Q: The target is a YbaK/aminoacyl-tRNA synthetase-associated domain-containing protein from Actinomycetes.

Target sequence: MSGPTPAQILEAAGVPFSSFPHAPIRTYEDIERELALPAERLLKTLAFRAEDRFVLVSMPMLLPAGYGKIAKAAGVSRSKLRRAGEDDLAVLGMAPGGISPLTEVADRTVVFHPSVPEMGKVYCGSGRDDVTIEVDAAALVELVKPVITDVAN

Starting minibinder: MEKIKKLLEAAKGGLDPQIAALQLVAINTEQPDLEDSKEFKELQDEIYKKIIKKYPNYKYFFYNFQ

Co-folded model of the target and the binder:
């Protein structure tokens, strides 16, 4: 059992949120097509392994990730940082198009880009590739208590 | 590298800079080793210049211009 879902975590914390069903998202073209949302409010989450630990990085969708900066934030060399594969995502209980910073899985580091706290209402992963969660970014930061550092290229 | 060159032409040629930014992110995800390349940085600069003009309320683009 991979623990509570992102929605369950938000419910348990008393954080207000909305869920929006849509067609499964696999690619950035799917995002263009399925999420006719203000792109400025789209929050993406990238999942990595740093040796045995998970590293989850949340940032604005439109900013490219800085992989060197992410490795630094995780305290590992870039060669030790690898994108989470199918088996890793199964441990998180998440689909590739639904990766979320909301998890209770042990041995994790969660990093947010410094802009996230001021994004207002954001659209983030639900664990499923066909549901997106709308939630206040400041509330998300308070709940997750991430490392906040520049991880954009 | 071919995708970077094509996107740069499109971005200079009037592609909505928000769409160009999303496509740049897709290239970054697909080819992360290019993140420090001169070509990637040139494309990023062109896109961001137009983002600042067209979408000045997208404040998070300004964190890259300290």
């Amino acid at each position: 059992m991979s623990g509570p879902t992102p929605a369950q975590i938000l419910e348990a914390a008393g954080v207000p949120f909305s869920s929006f069903p849509h067609a499964p998202i696999r690619t950035y073209e799917d995002i263009e097509r399925e999420l006719a949302l203000p792109a400025e409010r789209l929050l993406k989450t990238l999942a990595f392994r740093a040796e045995d630990r998970f590293v989850l990085v949340s940032m604005p969708m439109l900013l490219p990730a800085g992989y060197g900066k992410i490795a630094k934030a995780a305290g590992v060399s870039r060669s030790k940082l690898r994108r989470a594969g199918e088996d890793d995502l199964a441990v998180l209980g998440m689909a590739p198009g639904g990766i979320s910073p909301l998890t209770e899985v042990a041995d994790r580091t969660v990093v947010f880009h410094p802009s996230v706290p001021e994004m207002g209402k954001v659209y983030c992963g639900s664990g499923r590739d066909d549901v997106t969660i709308e939630v206040d970014a400041a509330a998300l930061v308070e709940l997750v208590k991430p490392v906040i550092t520049d991880v954009a290229n | 590298m071919e995708k970077i060159k094509k996107l740069l032409e499109a971005a200079k040629g009037g592609l909505d800079p928000q769409i160009a930014a999303l496509q740049l992110v897709a290239i970054n995800t697909e080819q992360p080793d290019l993140e420090d390349s001169k070509e990637f940085k040139e494309l990023q600069d062109e896109i961001y210049k137009k983002i600042i003009k067209k979408y000045p309320n997208y404040k998070y683009f300004f964190y890259n211009f300290q």

A: Every structure and binding outcome discussed here is computed rather than measured.

Q: The first trial is V25W/T29I, in binder helix 2. V25 rests against target Y28, L62, L63 and P64, and T29 hydrogen-bonds to target Y28. Does predicted binding get worse or better?

A: Far worse, most likely. No reliable binding pose emerges. Tryptophan may be too bulky here, and isoleucine cannot make threonine's hydrogen bond, but their effects cannot be separated.

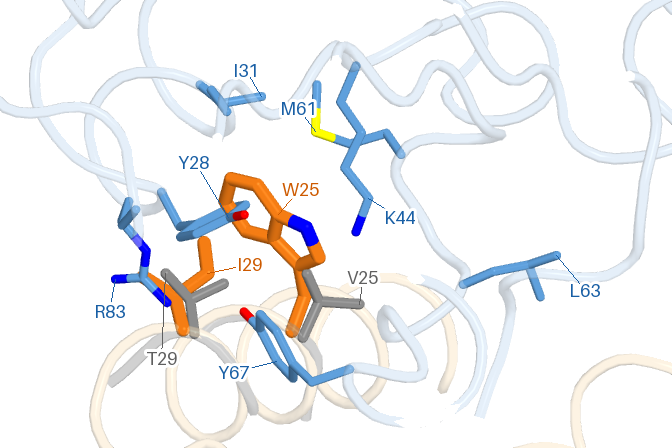
V25W/T29I overlaid on the parent's pose near target Y28, M61 and L63, with old side chains gray, new ones orange and target residues blue. In every panel, a dashed line is a polar contact in that particular model; the description keeps to bonds found in a majority of the models.

Q: Binder I19, in helix 2, touches target E32, and F40, in helix 3, touches target P64. Explain what I19M/F40E does to binding.

A: It is predicted to impair binding severely, leaving the binder's placement uncertain. A carboxylate is probably a poor replacement for an aromatic ring against proline, though I19M may contribute too.

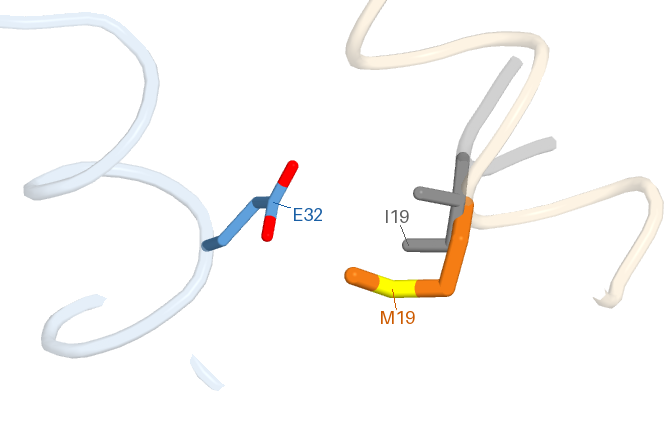
I19M overlaid on the parent's pose, beside target E32.

Q: Briefly: F40V alone, at that same contact with target P64, and binding?

A: Impairs it greatly in the prediction, with no dependable pose. Valine is hydrophobic, but may be too small to replace the ring in this sequence.

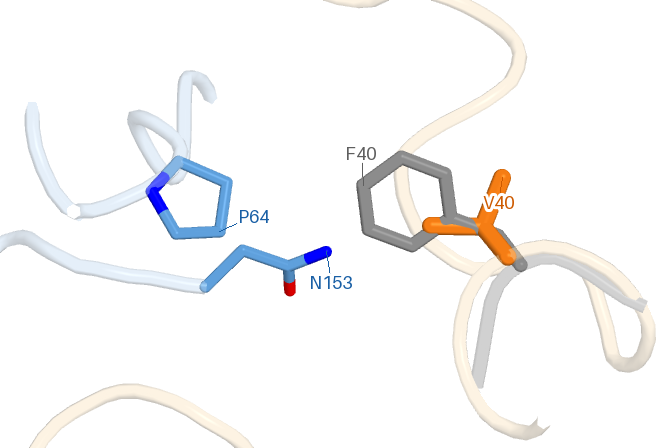
F40V with target P64 and N153.

Q: In binder helix 2, L22 lies against target E32 and L62, while N28 touches target P64 and hydrogen-bonds to the A65 backbone. Does the binder bind better with L22Q/N28Q?

A: No, it is predicted to be far worse, and no clear pose is found. Glutamine may weaken nonpolar packing at 22 or overshoot the backbone partner at 28.

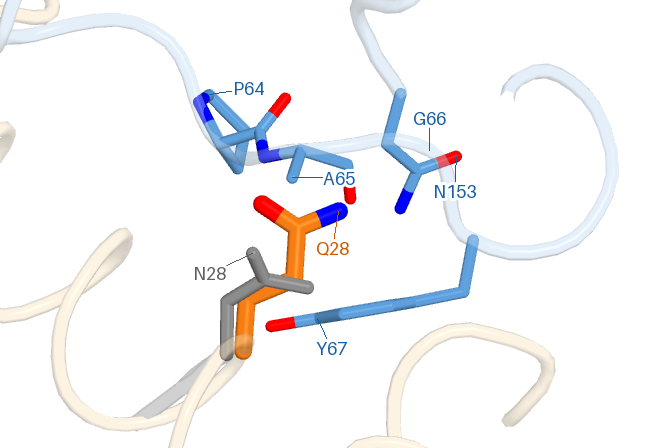
N28Q overlaid on the parent's pose, near target P64, A65 and Y67.

Q: N28W puts an indole in place of the binder amide that meets target P64 and A65. Is predicted binding worse or better?

A: Much worse, most likely. The binder has no convincing placement, perhaps because the large ring cannot fit so close to the target backbone or reproduce the hydrogen bond.

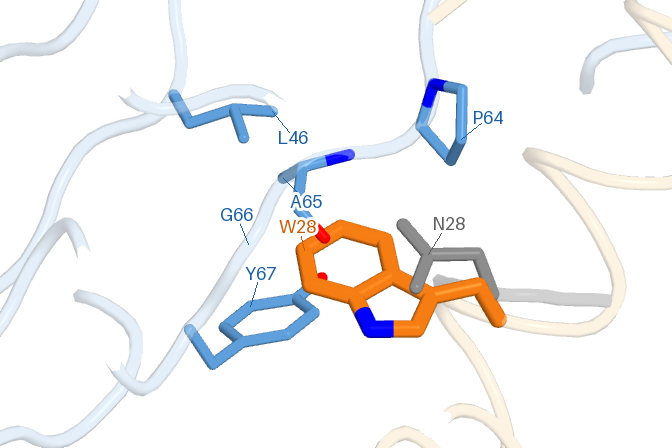
N28W overlaid on the parent's pose, near target L46, P64, A65 and Y67.

Q: Explain what N28Y does at that same contact with target P64 and A65.

A: It sharply impairs modelled binding, again without a trustworthy pose. Tyrosine can donate a hydrogen bond, but its hydroxyl probably lies too far out to stand in for asparagine's amide.

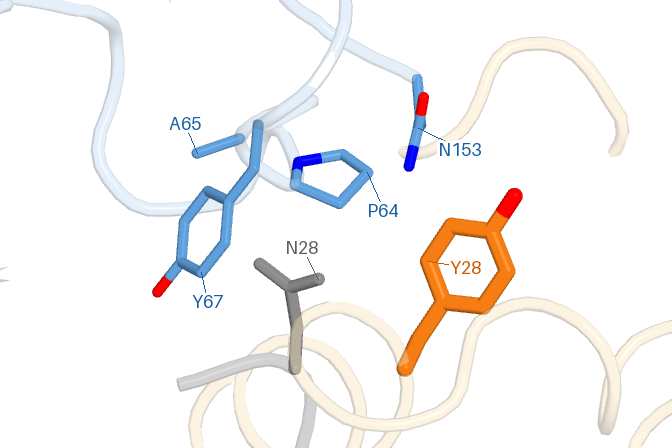
N28Y with target P64, A65, Y67 and N153.

Q: Binder L22 sits against target E32 and L62. Briefly: L22W and binding?

A: Improves it, by prediction. W22 keeps both contacts and also reaches target Y28, I31, L42 and M61. The indole seems to fill a largely hydrophobic patch that leucine only partly covers. Elsewhere, binder L24 meets target P64, and binder N28 adds packing and a backbone hydrogen bond with target Y67, while binder Q18 leaves target A39. L22W joins the parent sequence.

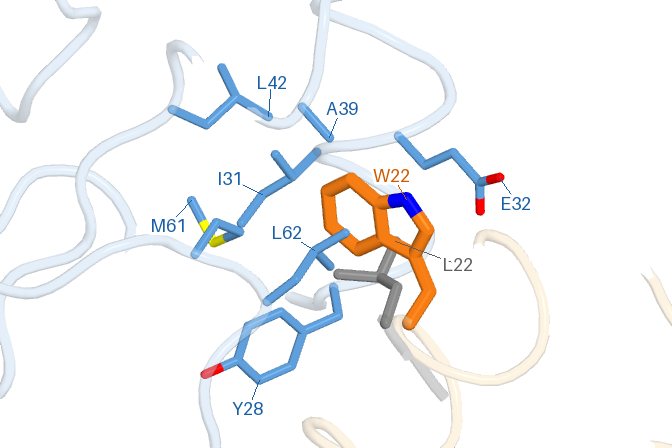
L22W among target Y28, I31, E32, L42, M61 and L62.

Q: In a binder loop, P32 touches target Y67, and its backbone hydrogen-bonds to R78. Binder E35 lies against target G66 and Y67, hydrogen-bonds to the Y67 and G68 backbone, forms a salt bridge with R78, and bonds to N153 through its own backbone. Is binding better with P32W/E35D?

A: No, far worse in the prediction. W32 spreads over target Y67, R78, L81, R82 and R83, and D35 keeps the bonds to the target backbone. However, neither D35 nor binder D33 forms a salt bridge with target R78. Losing those pairings, or proline's constraint on the loop, may outweigh the added surface.

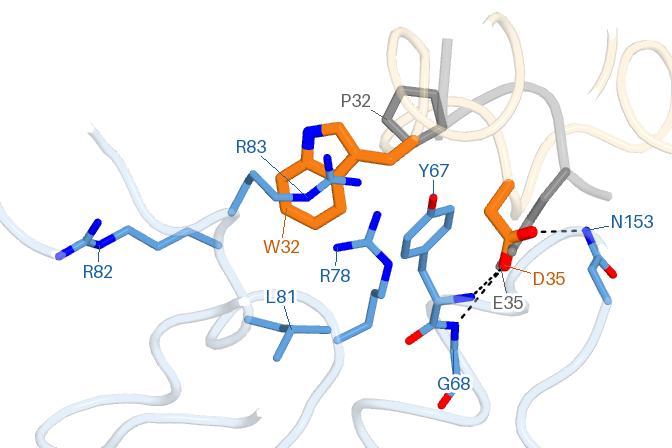
P32W/E35D with target Y67, G68, R78, R83 and N153.

Q: Binder Y58, in a loop, contacts target A39, E40 and L62. Does Y58F make predicted binding worse or better?

A: Most likely neither. Phenylalanine keeps the same contacts, suggesting that the hydroxyl adds little. The parent sequence retains Y58.

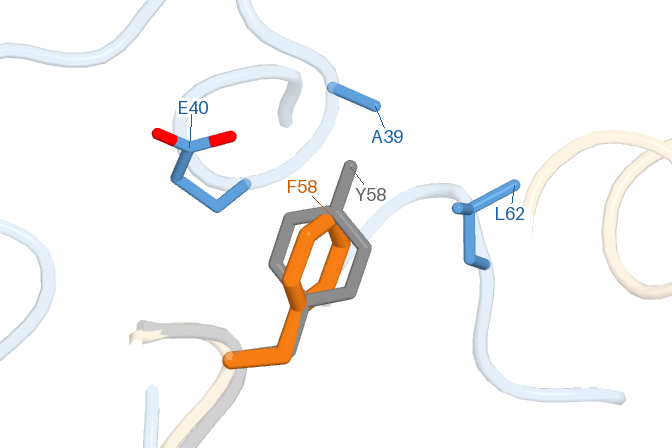
Y58F with target A39, E40 and L62.

Q: Explain what F40I does to binding, where the binder's ring rests on target P64.

A: It leaves predicted binding about unchanged, and is not carried forward. I40 loses target P64 and only grazes N153, while binder N28 gains a hydrogen bond to target Y67. The ring thus seems dispensable here. The contrast with F40V could reflect isoleucine's extra bulk or the support of W22, which the valine variant lacks.

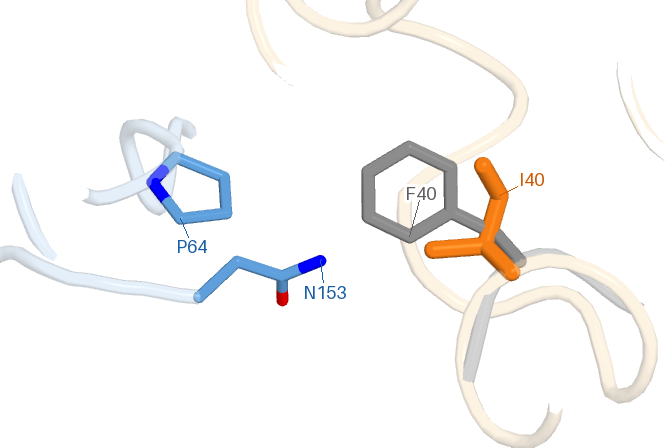
F40I with target P64 and N153.

Q: Binder V25 nestles among target Y28, L62, L63 and P64, and binder N28 engages target P64, A65 and Y67. Briefly: V25I/N28Q and binding?

A: Impairs it, as modelled. The pose shifts, and I25 only brushes target K44 and M61. Q28 still bonds to the target A65 backbone but leaves P64. Binder W22 gains a hydrogen bond to target E32 and loses L42. Each substitution adds just one carbon, so this face of helix 2 appears to have little spare room.

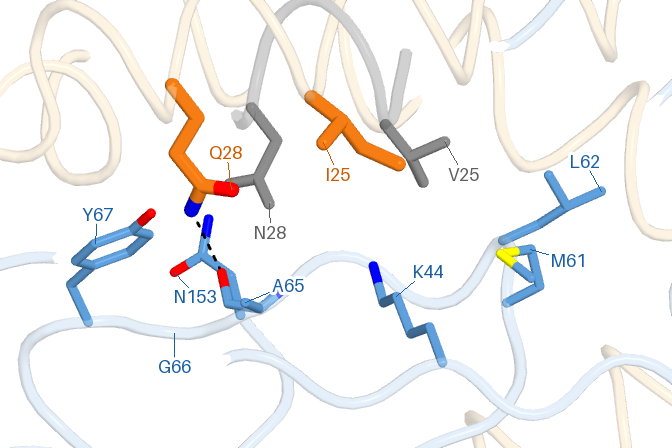
V25I/N28Q with target K44, M61, A65 and Y67.

Q: Does the binder bind better with V25W alone, at the valine contacting target Y28, L62, L63 and P64?

A: No, it is expected to be far worse. Even with W22 present and T29 intact, no credible pose appears. The site probably cannot accommodate an indole.

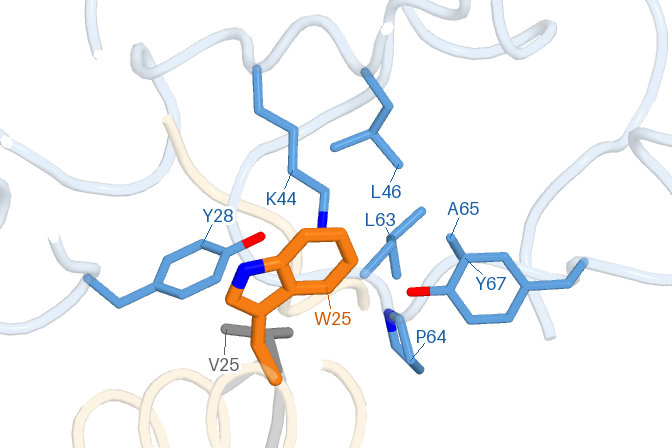
V25W overlaid on the parent's pose, near target Y28, L63 and P64.

Q: Binder L24, in helix 2, touches target P64, and Y63, in helix 4, covers target H113, P114 and S115. Is predicted binding worse or better with L24R/Y63F?

A: Far worse, most likely. R24 keeps target P64 and hydrogen-bonds to N153, but F63 has no consistent contact. The pose moves, binder V25 loses target L63 and P64, and binder D33 loses its salt bridge to target R78. The tyrosine hydroxyl may help seat helix 4, or arginine may displace helix 2; this trial cannot tell which.

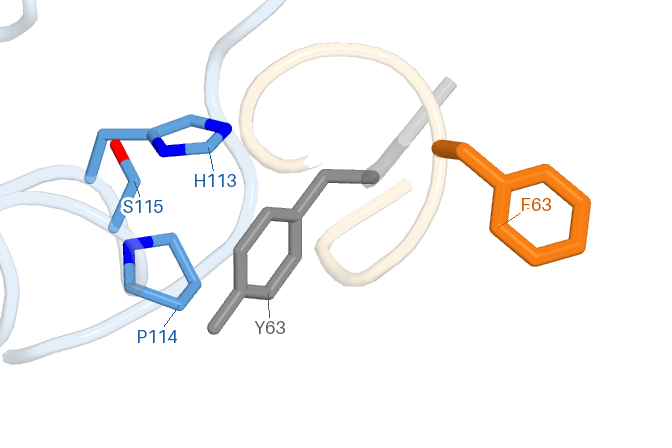
Y63F with target H113, P114 and S115.

Q: Binder N57, in a loop, only skims target E40, and N64, in helix 4, lightly touches target L63, A152 and N153. Explain what N57Q/N64K does to binding.

A: It enhances predicted binding, and both substitutions join the parent sequence. The contacts do not explain why. Q57 and K64 merely graze target E40 and N153, respectively, while binder A21, L24 and N28 lose packing against target L62, P64 and Y67. Lysine might suit the helix or the target's nearby terminal carboxylate, but neither substitution can be credited alone.

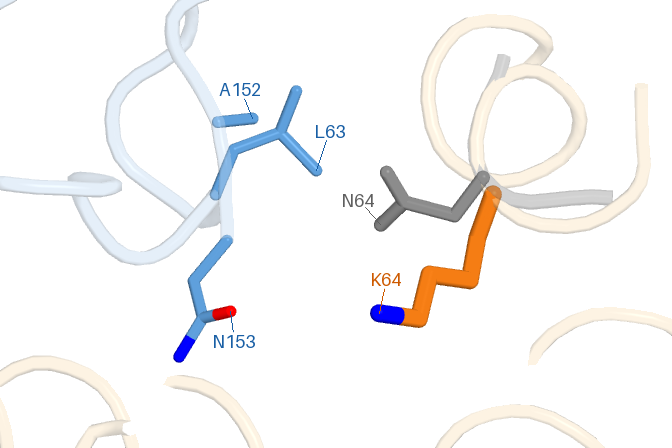
N64K with target L63, A152 and N153.

Q: In this parent sequence, E35 contacts target G66 and Y67, hydrogen-bonds to the Y67 and G68 backbone, and bonds to N153 through its own backbone. Briefly: E35Q and binding?

A: Impairs it, the prediction says. Q35 bonds to the backbone of target A65 and Y67, giving up G68, and binder V25 loses target L63. A carboxylate can accept hydrogen bonds on both oxygens, so it probably suits consecutive backbone NH groups better than a neutral amide does.

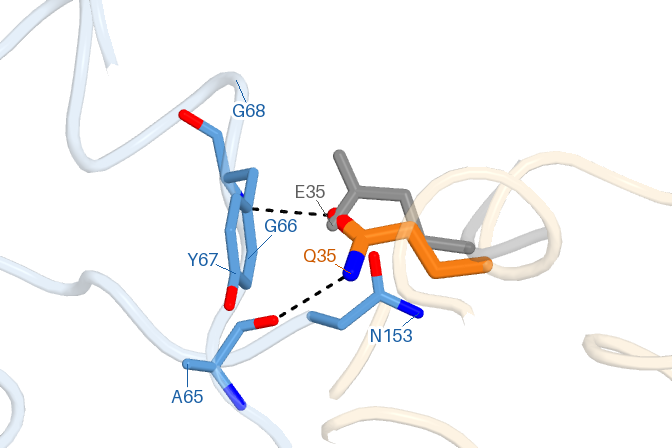
E35Q with target A65, G66, Y67, G68 and N153.

Q: E35Q/F61I changes that same backbone-binding glutamate along with F61, in binder helix 4, which lies on target L62 and L63. Is binding better?

A: No, it is computed to be worse than with the parent sequence. Q35 again trades target G68 for A65. I61 contacts target E40, P60 and L63, the very residues that binder Y60 now loses, so helix 4 seems mainly to redistribute its packing. E35Q could account for the decline, leaving the effect of F61I unclear.

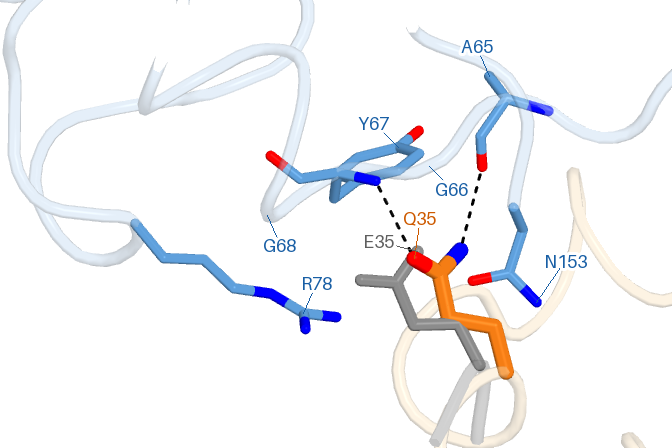
E35Q with target A65, Y67, G68, R78 and N153.

Q: Which design comes out best overall?

A: The one carrying L22W/N57Q/N64K. Its interface is confidently modelled, and its predicted binding is far better than the starting design's.

Final sequence: MEKIKKLLEAAKGGLDPQIAAWQLVAINTEQPDLEDSKEFKELQDEIYKKIIKKYPQYKYFFYKFQ

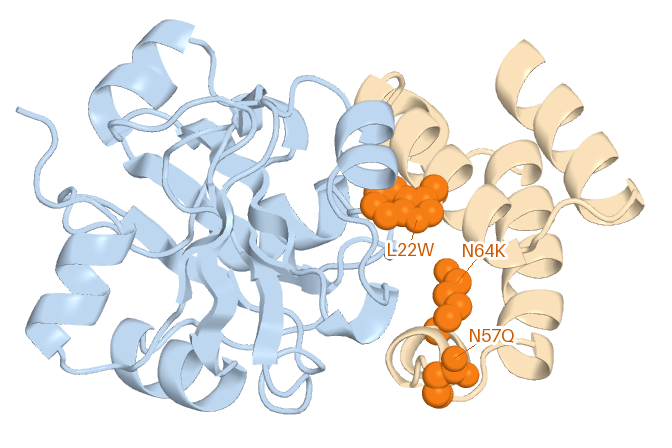
The final complex, with the target pale blue, the binder pale orange and the L22W/N57Q/N64K side chains as orange spheres.

Q: What does this target want from a binder?

A: The predictions favor a helix 2 with side chains sized to their sites. That means a large aromatic at binder position 22 for the patch around target I31, L42, M61 and L62, a compact valine at 25 against target Y28 and L62 to P64, and a short asparagine at 28 for the target A65 backbone. Binder A26 and T29 also hold target Y28.

Beyond that helix, they favor glutamate at 35, facing the target Y67 and G68 backbone. Binder Q44 bonds to target N153, while the aromatics Y58, Y60 and F61 cover target E40, P60, L62 and L63, and binder Y63 meets target H113 to S115. Q57 and K64 are favored as a pair, and Y58F and F40I are each tolerated alongside W22.

They disfavor bulky rings at binder positions 25 and 28, glutamine at 35, and the pairs V25I/N28Q, P32W/E35D and L24R/Y63F, as well as F40V, I19M/F40E and L22Q/N28Q in the starting sequence. Added contact seems most useful where it preserves the close fit along the target's M61 to G68 stretch.